# Antibody side chains at the surface of a DUF551 protein

A tyrosine on one strand of the target lies where loops from both antibody chains meet, beside a hydrophobic face bordered by charged residues. The target is a DUF551 domain-containing protein from Morganellaceae, and the binder is an antibody Fv. All structures and binding outcomes described here are computed predictions, not measurements.

Target sequence: MQGTNWVKVSEGLPKDYMVVLTKNNGAIVRAIFIHDEEKNPTFIHFSRNGKRRILGDVTEWYSPINARG

Starting Fv: VH: EVQLVQSGAEVKKPGSSVKVSCKASGGTPRVYVVSWVRQAPGQGLEWMGGIIPVVDNTNYAQKFQGRVTITADESTSTAYMELSSLRSEDTAVYYCARLELGPNGFSISWGQGTLVTVSS VL: NFMLTQPHSVSESPGKTVTISCTRSSGSIRKNYIYWYQQRPGSAPTTVIYRNTNRYSGVPDRFSGSIDSSSNSASLTISGLKTEDEADYYCQSAGVLFENSVFGGGTKLTVL

Modelled complex:
């Protein structure tokens, strides 16, 4: 990870469909960010078992160097 | 604009498997979804499942759970759908559809379809 | 686990307006996004409406999509009908990542 460039969720959100790293209850968890059908900001984690989980307690996020552009 | 080219028509016997490919060109390396949809002769569209390759996440229709496997190879921009234990009712045209997702862009591309005929 | 019900066929004269309904059997129609596709004989489907009401690129503005929560349905409306609009039309429900998708049974539109 580069430096201390984590963004607090209170200060800004990723653009829709970005793959980001999140801080979630002290753990670093990878997620896709979207606004759901009701326009609510949502971080979705995908486990290696293929299960999807909505992350409820994301405090900060990070996009590694525009990894996808 | 993404172009999707699917593998050619196949004739299969009951009990065998088929694997259909869907190769993309012109696409971006952003988040995308590949869905597989089939259409039996004279019938409507039926969703089989899909994959989000960047997170290797699959989602299958309950009807096909256990018989369908959807995979992707990002290095070749190719998605695959394999359907096992084929029956005559599986005779259909199989389509791939690719949804490209971006902050400022939204596109849905369809492959040309692959006819799979299951007969003795 | 729900179904989307469309009329089997609709017909109308050139220049008129037709509405094709798509009714969800359980759960709210608004729980997921609705998409509309056009399919001509022998061809792959093409996208007409995405995410409930948005016209896909290149689709004429005489095509519109709508959602009605009271009837738990979506509708595709085609005004100023042209003979080239004769096709099969499908609705699809899907989540924000195209997950848990369901198609309606399809509607054959005939333009007399």
């Amino acid at each position: 990870m580069q430096g201390t460039n984590w963004v607090k969720v209170s200060e800004g959100l990723p653009k829709d469909y970005m793959v980001v790293l999140t801080k979630n209850n002290g753990a670093i968890v990878r997620a896709i960010f979207i606004h759901d059908e009701e326009k609510n900001p949502t971080f979705i984690h995908f486990s290696r078992n293929g299960k999807r989980r909505i992350l409820g307690d994301v405090t900060e996020w990070y996009s590694p160097i525009n990894a996808r552009g | 604009e993404v172009q999707l080219v699917q593998s050619g028509a196949e004739v299969k016997k009951p009990g065998s498997s088929v694997k259909v490919s869907c190769k993309a060109s012109g696409g971006t390396p952003r988040v995308y979804v590949v869905s597989w949809v089939r259409q039996a002769p004279g019938q409507g569209l039926e969703w089989m499942g899909g994959i989000i390759p960047v997170v290797d996440n699959t989602n299958y229709a309950q009807k096909f759970q256990g018989r369908v496997t959807i995979t992707a190879d990002e290095s070749t921009s190719t998605a695959y759908m394999e359907l096992s234990s084929l029956r005559s009712e599986d005779t259909a045209v199989y389509y791939c559809a690719r949804l490209e997702l971006g902050p400022n862009g939204f596109s849905i591309s369809w492959g040309q379809g692959t006819l799979v005929t299951v007969s003795s | 686990n729900f179904m989307l019900t469309q009329p089997h066929s609709v017909s109308e004269s050139p220049g008129k307006t037709v509405t094709i309904s798509c009714t969800r059997s359980s759960g709210s129609i608004r729980k997921n996004y609705i998409y509309w596709y056009q399919q001509r004989p022998g061809s792959a489907p093409t996208t007409v409406i995405y995410r409930n009401t948005n016209r896909y690129s290149g689709v004429p503005d005489r095509f519109s999509g709508s959602i009605d929560s009271s009837s738990n349905s979506a509708s595709l409306t085609i005004s100023g009908l042209k003979t080239e609009d004769e096709a099969d039309y499908y609705c699809q429900s899907a989540g924000v990542l195209f997950e848990n998708s369901v198609f309606g049974g399809g509607t054959k539109l005939t333009v007399l």

Binder residues are marked HC (heavy chain) or LC (light chain) and numbered sequentially along each chain; unmarked residues belong to the target. Each round is compared with the reference, the best design so far, and its mutations are kept only if they improve on it.

## The hydrophobic face and its borders

Round 1 puts glycine in place of HC Pro29, a CDR-H1 residue that grazes Arg68. Bearing this mutation, the binder is predicted to bind about as strongly as before. Glycine makes no lasting contact, suggesting that the proline's contributes little.

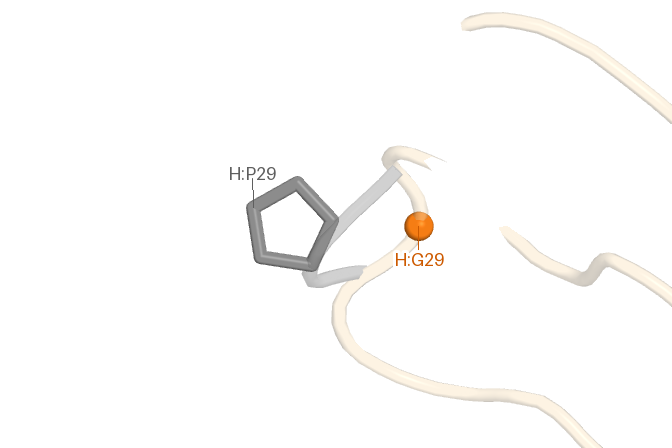
Glycine (orange) in place of HC Pro29 (gray), with the old binder laid onto the new pose and no target residue (blue in other close-ups) near enough to draw. Dashes in these pictures mark polar contacts in a single prediction; the description keeps to bonds found in a majority of the models.

Round 2 places valine instead of LC Leu97, which rests against Tyr17 and Phe46 from CDR-L3. The computed verdict is an impaired binder. No reliable pose emerges, but a shorter, beta-branched side chain may span the two rings poorly.

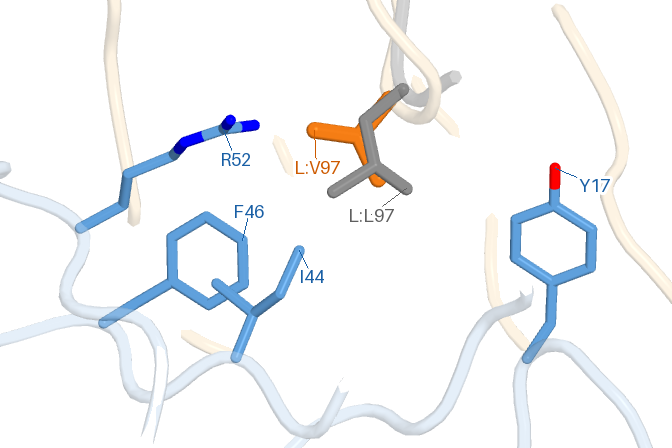
Valine in place of LC Leu97, with target Tyr17, Ile44, Phe46 and Arg52.

Round 3 tests methionine in place of LC Arg51, which hydrogen-bonds to Tyr17 from CDR-L2. Modelling suggests essentially unchanged binding. Methionine finds no steady partner, so the hydrogen bond appears dispensable.

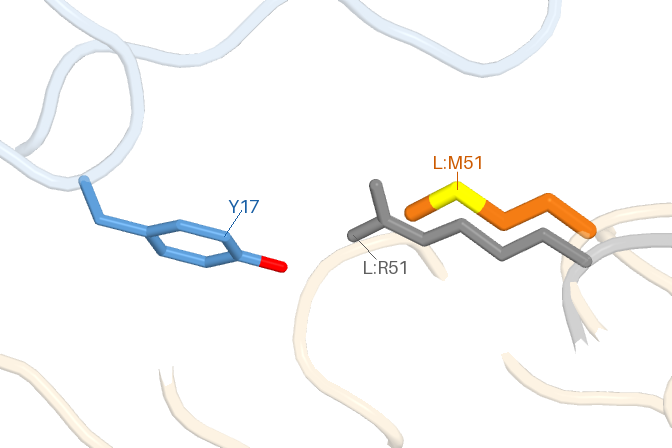
Methionine in place of LC Arg51, with target Tyr17.

Round 4 combines asparagine in place of HC Arg30, which has no persistent contact, with leucine in place of HC Asn57, a CDR-H2 residue that lies against Phe46 and hydrogen-bonds to Arg52 and the Gly50 backbone. Predicted affinity decreases. HC Asn30 stays unengaged, HC Leu57 meets Phe46 and Gly50 without the hydrogen bonds, and HC Val55 loses Phe46. The missing polar bonds are a plausible cause, though neither mutation is tested alone.

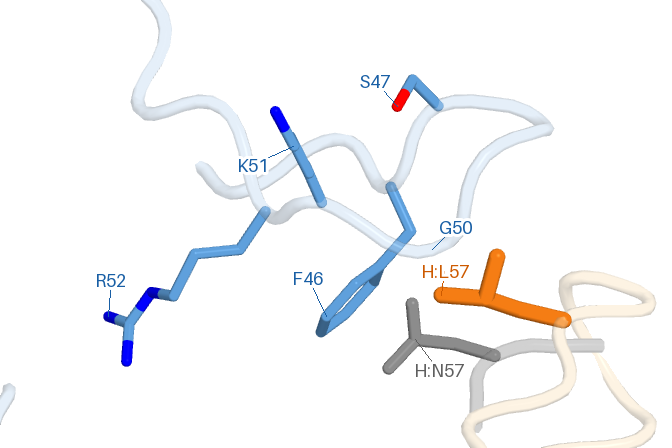
Leucine in place of HC Asn57, with target Phe46, Gly50 and Arg52.

Round 5 introduces tyrosine in place of HC Ile52, another CDR-H2 neighbour of Phe46. With this change, expected binding goes down. The pose is too uncertain to read, although the larger ring may crowd the space beside Phe46.

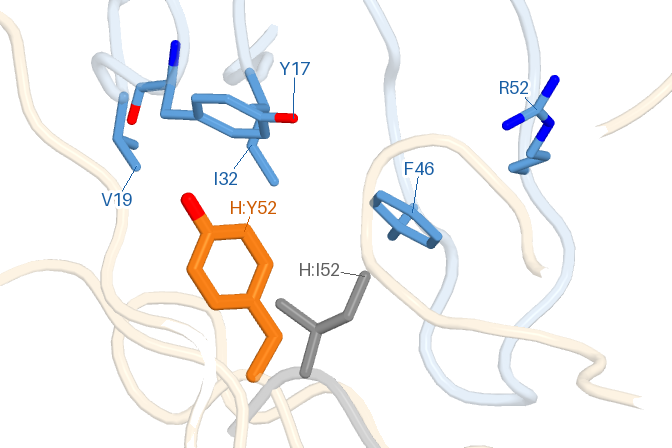
Tyrosine in place of HC Ile52, with target Tyr17, Val19, Ile32 and Phe46.

Round 6 puts serine in place of LC Lys31, which brushes Glu37 from CDR-L1. So modified, the binder is predicted to bind less strongly. No dependable pose results, leaving lost attraction to the glutamate as only a possible explanation.

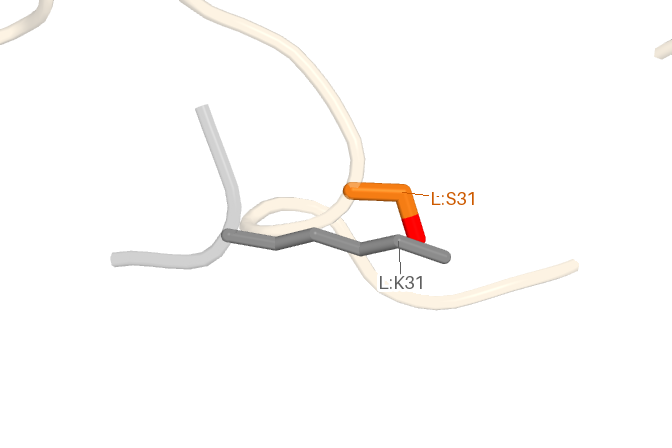
Serine in place of LC Lys31, with no target residue near enough to draw.

## The CDR-H3 loop

Round 7 tries threonine in place of HC Gly105, which has no stable contact with the target. The computed verdict is an improved binder, and this becomes the reference. Threonine makes no steady contact either, so contacts do not explain the gain; it may restrain the loop.

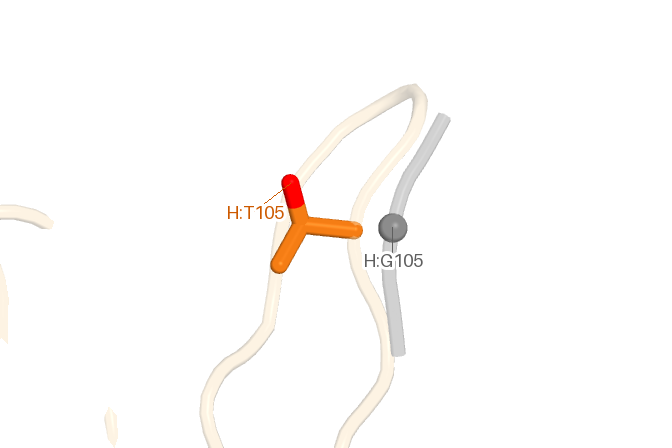
Threonine in place of HC Gly105, with no target residue within drawing range.

Round 8 pairs proline in place of HC Gly102, which skims Asp16 and Tyr17, with asparagine in place of HC Pro103, which leans on Lys15. Modelling suggests poorer binding. HC Asn103 retains Lys15, while HC Pro102 skims only Tyr17. Elsewhere, packing is lost between HC Val31 and Ile32 and between LC Arg51 and Tyr17, hinting that neighbouring loops shift.

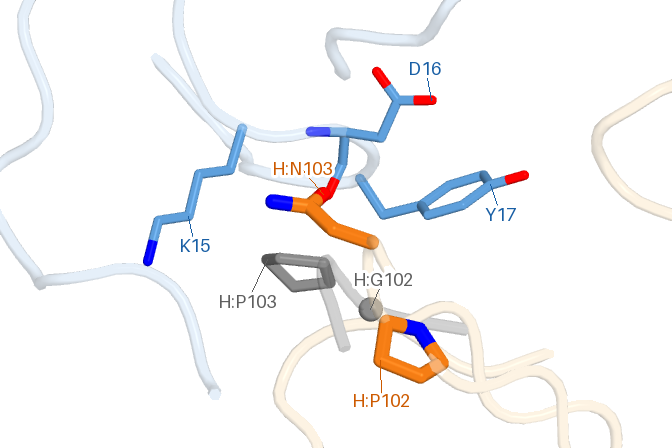
Proline in place of HC Gly102 and asparagine in place of HC Pro103, with target Lys15, Asp16 and Tyr17.

Round 9 takes proline in place of HC Gly102 alone, beside Asp16 and Tyr17. The variant's predicted affinity falls. Proline again grazes Tyr17, the same packing disappears, and LC Val96 loses a backbone hydrogen bond to Tyr17. This mutation thus suffices to do harm, perhaps because the loop needs glycine's small size or backbone freedom.

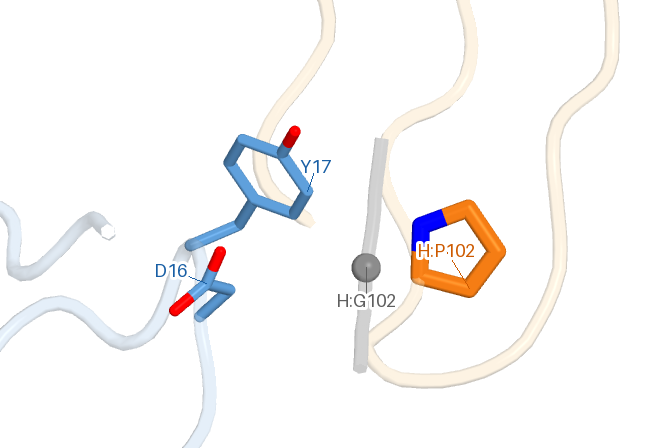
Proline in place of HC Gly102, with target Asp16 and Tyr17.

## The light-chain side of the site

Round 10 sets phenylalanine in place of LC Leu97, against Tyr17 and Phe46. With this mutation, expected binding goes up, and the variant becomes the reference. The ring keeps both partners and also reaches Ile32. A broad aromatic side chain probably fills this hydrophobic space more completely.

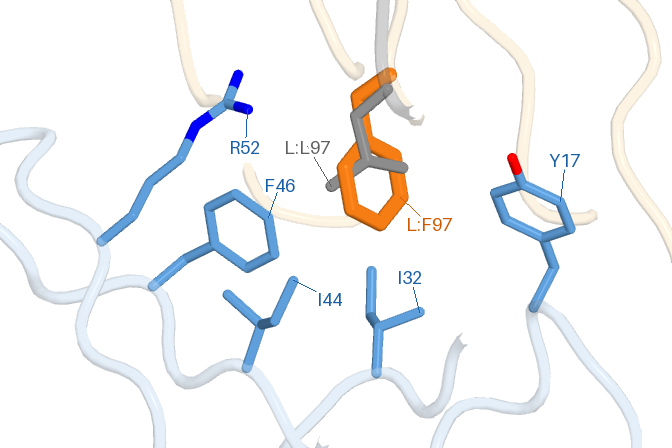
Phenylalanine in place of LC Leu97, with target Tyr17, Ile32 and Phe46.

Round 11 joins isoleucine in place of HC Gly102, at the edge of Asp16 and Tyr17, to leucine in place of LC Tyr33, which lies against Glu37. Bearing both, the binder is predicted to bind more weakly. HC Ile102 only grazes Tyr17, and LC Leu33 scarcely reaches Glu37. HC Val31 loses Tyr17, and LC Glu99 comes near the like-charged Glu37. Looser packing and repulsion may both contribute, and neither mutation can be singled out.

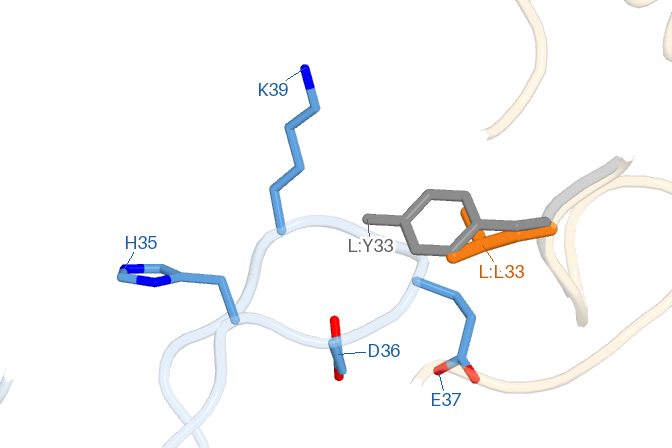
Leucine in place of LC Tyr33, with target His35, Asp36, Glu37 and Lys39.

Round 12 puts isoleucine in place of LC Phe97, which contacts Tyr17, Ile32 and Phe46. The computed verdict is a severely impaired binder. Isoleucine meets Phe46 and Arg52 but gives up Tyr17 and Ile32. Together with the valine result, this suggests that hydrophobicity is insufficient here and that beta-branched shapes fit badly.

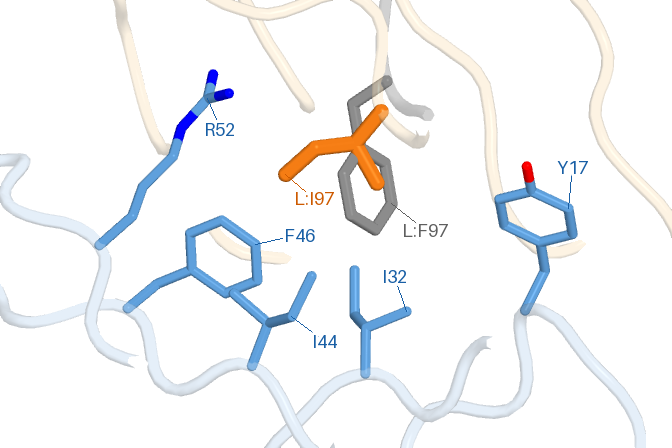
Isoleucine in place of LC Phe97, with target Tyr17, Ile32, Phe46 and Arg52.

Round 13 tests tyrosine in place of LC Glu99, a CDR-L3 residue that lies along Arg52 and forms a salt bridge with it. Modelling suggests far poorer binding. Tyrosine rests on Phe46 and Arg52, and LC Phe97 gains Ile34. LC Val96 trades its backbone bond to Tyr17 for packing and loses Asp36. The added packing apparently cannot replace the charge pair and hydrogen bond.

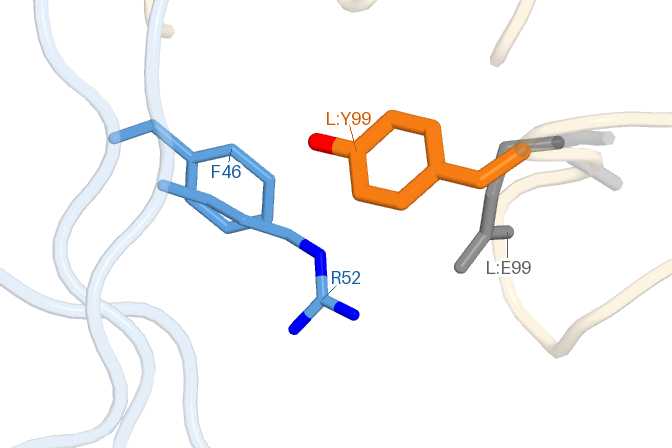
Tyrosine in place of LC Glu99, with target Phe46 and Arg52.

## The CDR-H1 and CDR-H2 flank

Round 14 introduces glutamine in place of HC Val54, which sits against Val19 in the starting design but only brushes the target's Arg30 in the reference. Predicted affinity decreases. HC Gln54 gains a backbone hydrogen bond with that arginine, so the contacts leave the loss unexplained. Partly burying a polar side chain may cost more than the bond returns.

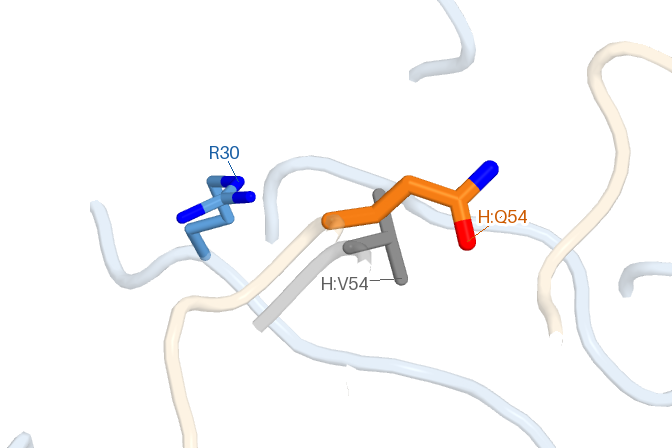
Glutamine in place of HC Val54, with target Arg30.

Round 15 couples threonine in place of HC Val31, which rests on Tyr17, with leucine in place of LC Phe97, which spans Tyr17, Ile32 and Phe46. When both are made, expected binding goes down. Leucine keeps those partners, and threonine hydrogen-bonds to the Tyr17 backbone. HC Val54 gains a backbone bond to target Arg30, while LC Val96 loses its own to Tyr17. Given round 10, removing the ring could explain the decline, leaving threonine's effect unresolved.

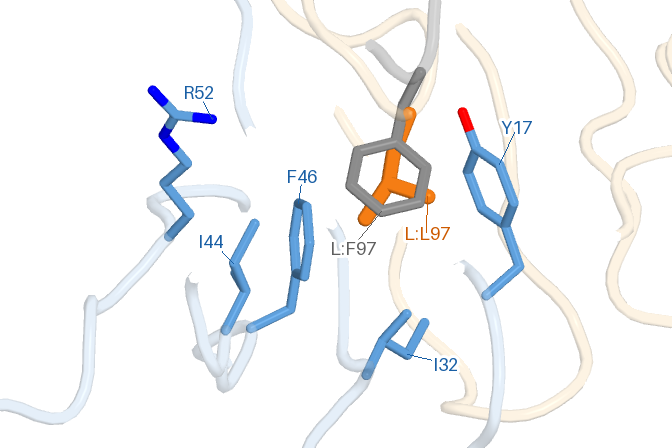
Leucine in place of LC Phe97, with target Tyr17, Ile32 and Phe46.

Round 16 combines glycine in place of HC Pro29 with isoleucine in place of HC Arg30; neither old residue steadily touches the target in the reference. Bearing this pair, the binder is predicted to bind more strongly, and both are kept. HC Gly29 remains unengaged, while HC Ile30 settles against Ile65 and the helical Arg68. Since the glycine alone is neutral in round 1, albeit in an earlier design, isoleucine is the likelier cause. It adds nonpolar contact and removes a positive charge that Arg68 may repel.

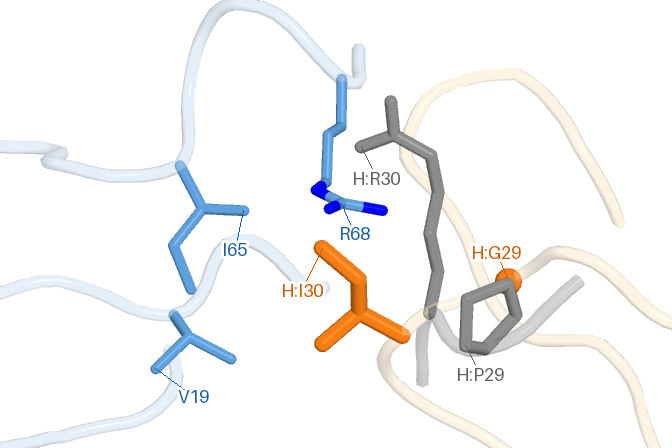
Isoleucine in place of HC Arg30 and glycine in place of HC Pro29, with target Val19, Ile65 and Arg68.

## The interface as a whole

The best design is that of round 16, carrying HC Gly29, HC Ile30, HC Thr105 and LC Phe97. It is predicted to bind far better than the start, with a confidently modelled interface.

Final Fv: VH: EVQLVQSGAEVKKPGSSVKVSCKASGGTGIVYVVSWVRQAPGQGLEWMGGIIPVVDNTNYAQKFQGRVTITADESTSTAYMELSSLRSEDTAVYYCARLELGPNTFSISWGQGTLVTVSS VL: NFMLTQPHSVSESPGKTVTISCTRSSGSIRKNYIYWYQQRPGSAPTTVIYRNTNRYSGVPDRFSGSIDSSSNSASLTISGLKTEDEADYYCQSAGVFFENSVFGGGTKLTVL

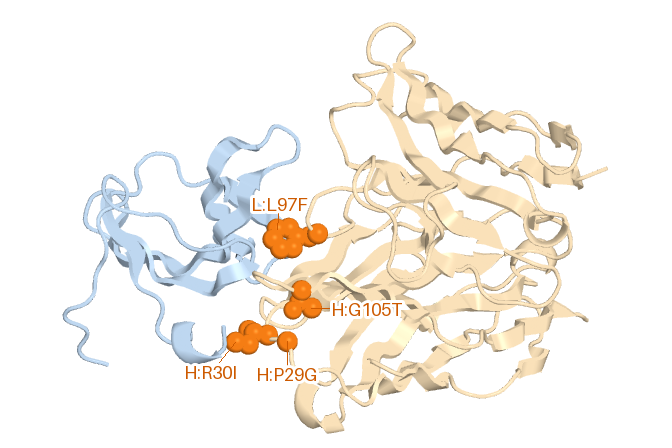
The final complex, with the target pale blue, the binder pale orange and side chains that differ from the start as orange spheres.

The predictions favor a hydrophobic centre over Tyr17, Ile32 and Phe46. Phenylalanine is the best residue tried at LC 97, and HC Val31, HC Ile52, HC Val55 and HC Leu101 share this surface with it. Around the centre, they favor glutamate at LC 99 opposite Arg52 and probably asparagine at HC 57 to bond with the Gly50 backbone. LC Val96 supplies backbone bonds to Tyr17 and Glu37, with LC Tyr33 against Glu37 and lysine preferred to serine at LC 31. They also favor threonine over glycine at HC 105 and, most likely, a nonpolar residue at HC 30 facing Ile65 and Arg68.

The predictions disfavor beta-branched residues at LC 97, loss of the acid at LC 99, a bulky ring at HC 52, glutamine at HC 54 and proline in place of HC Gly102.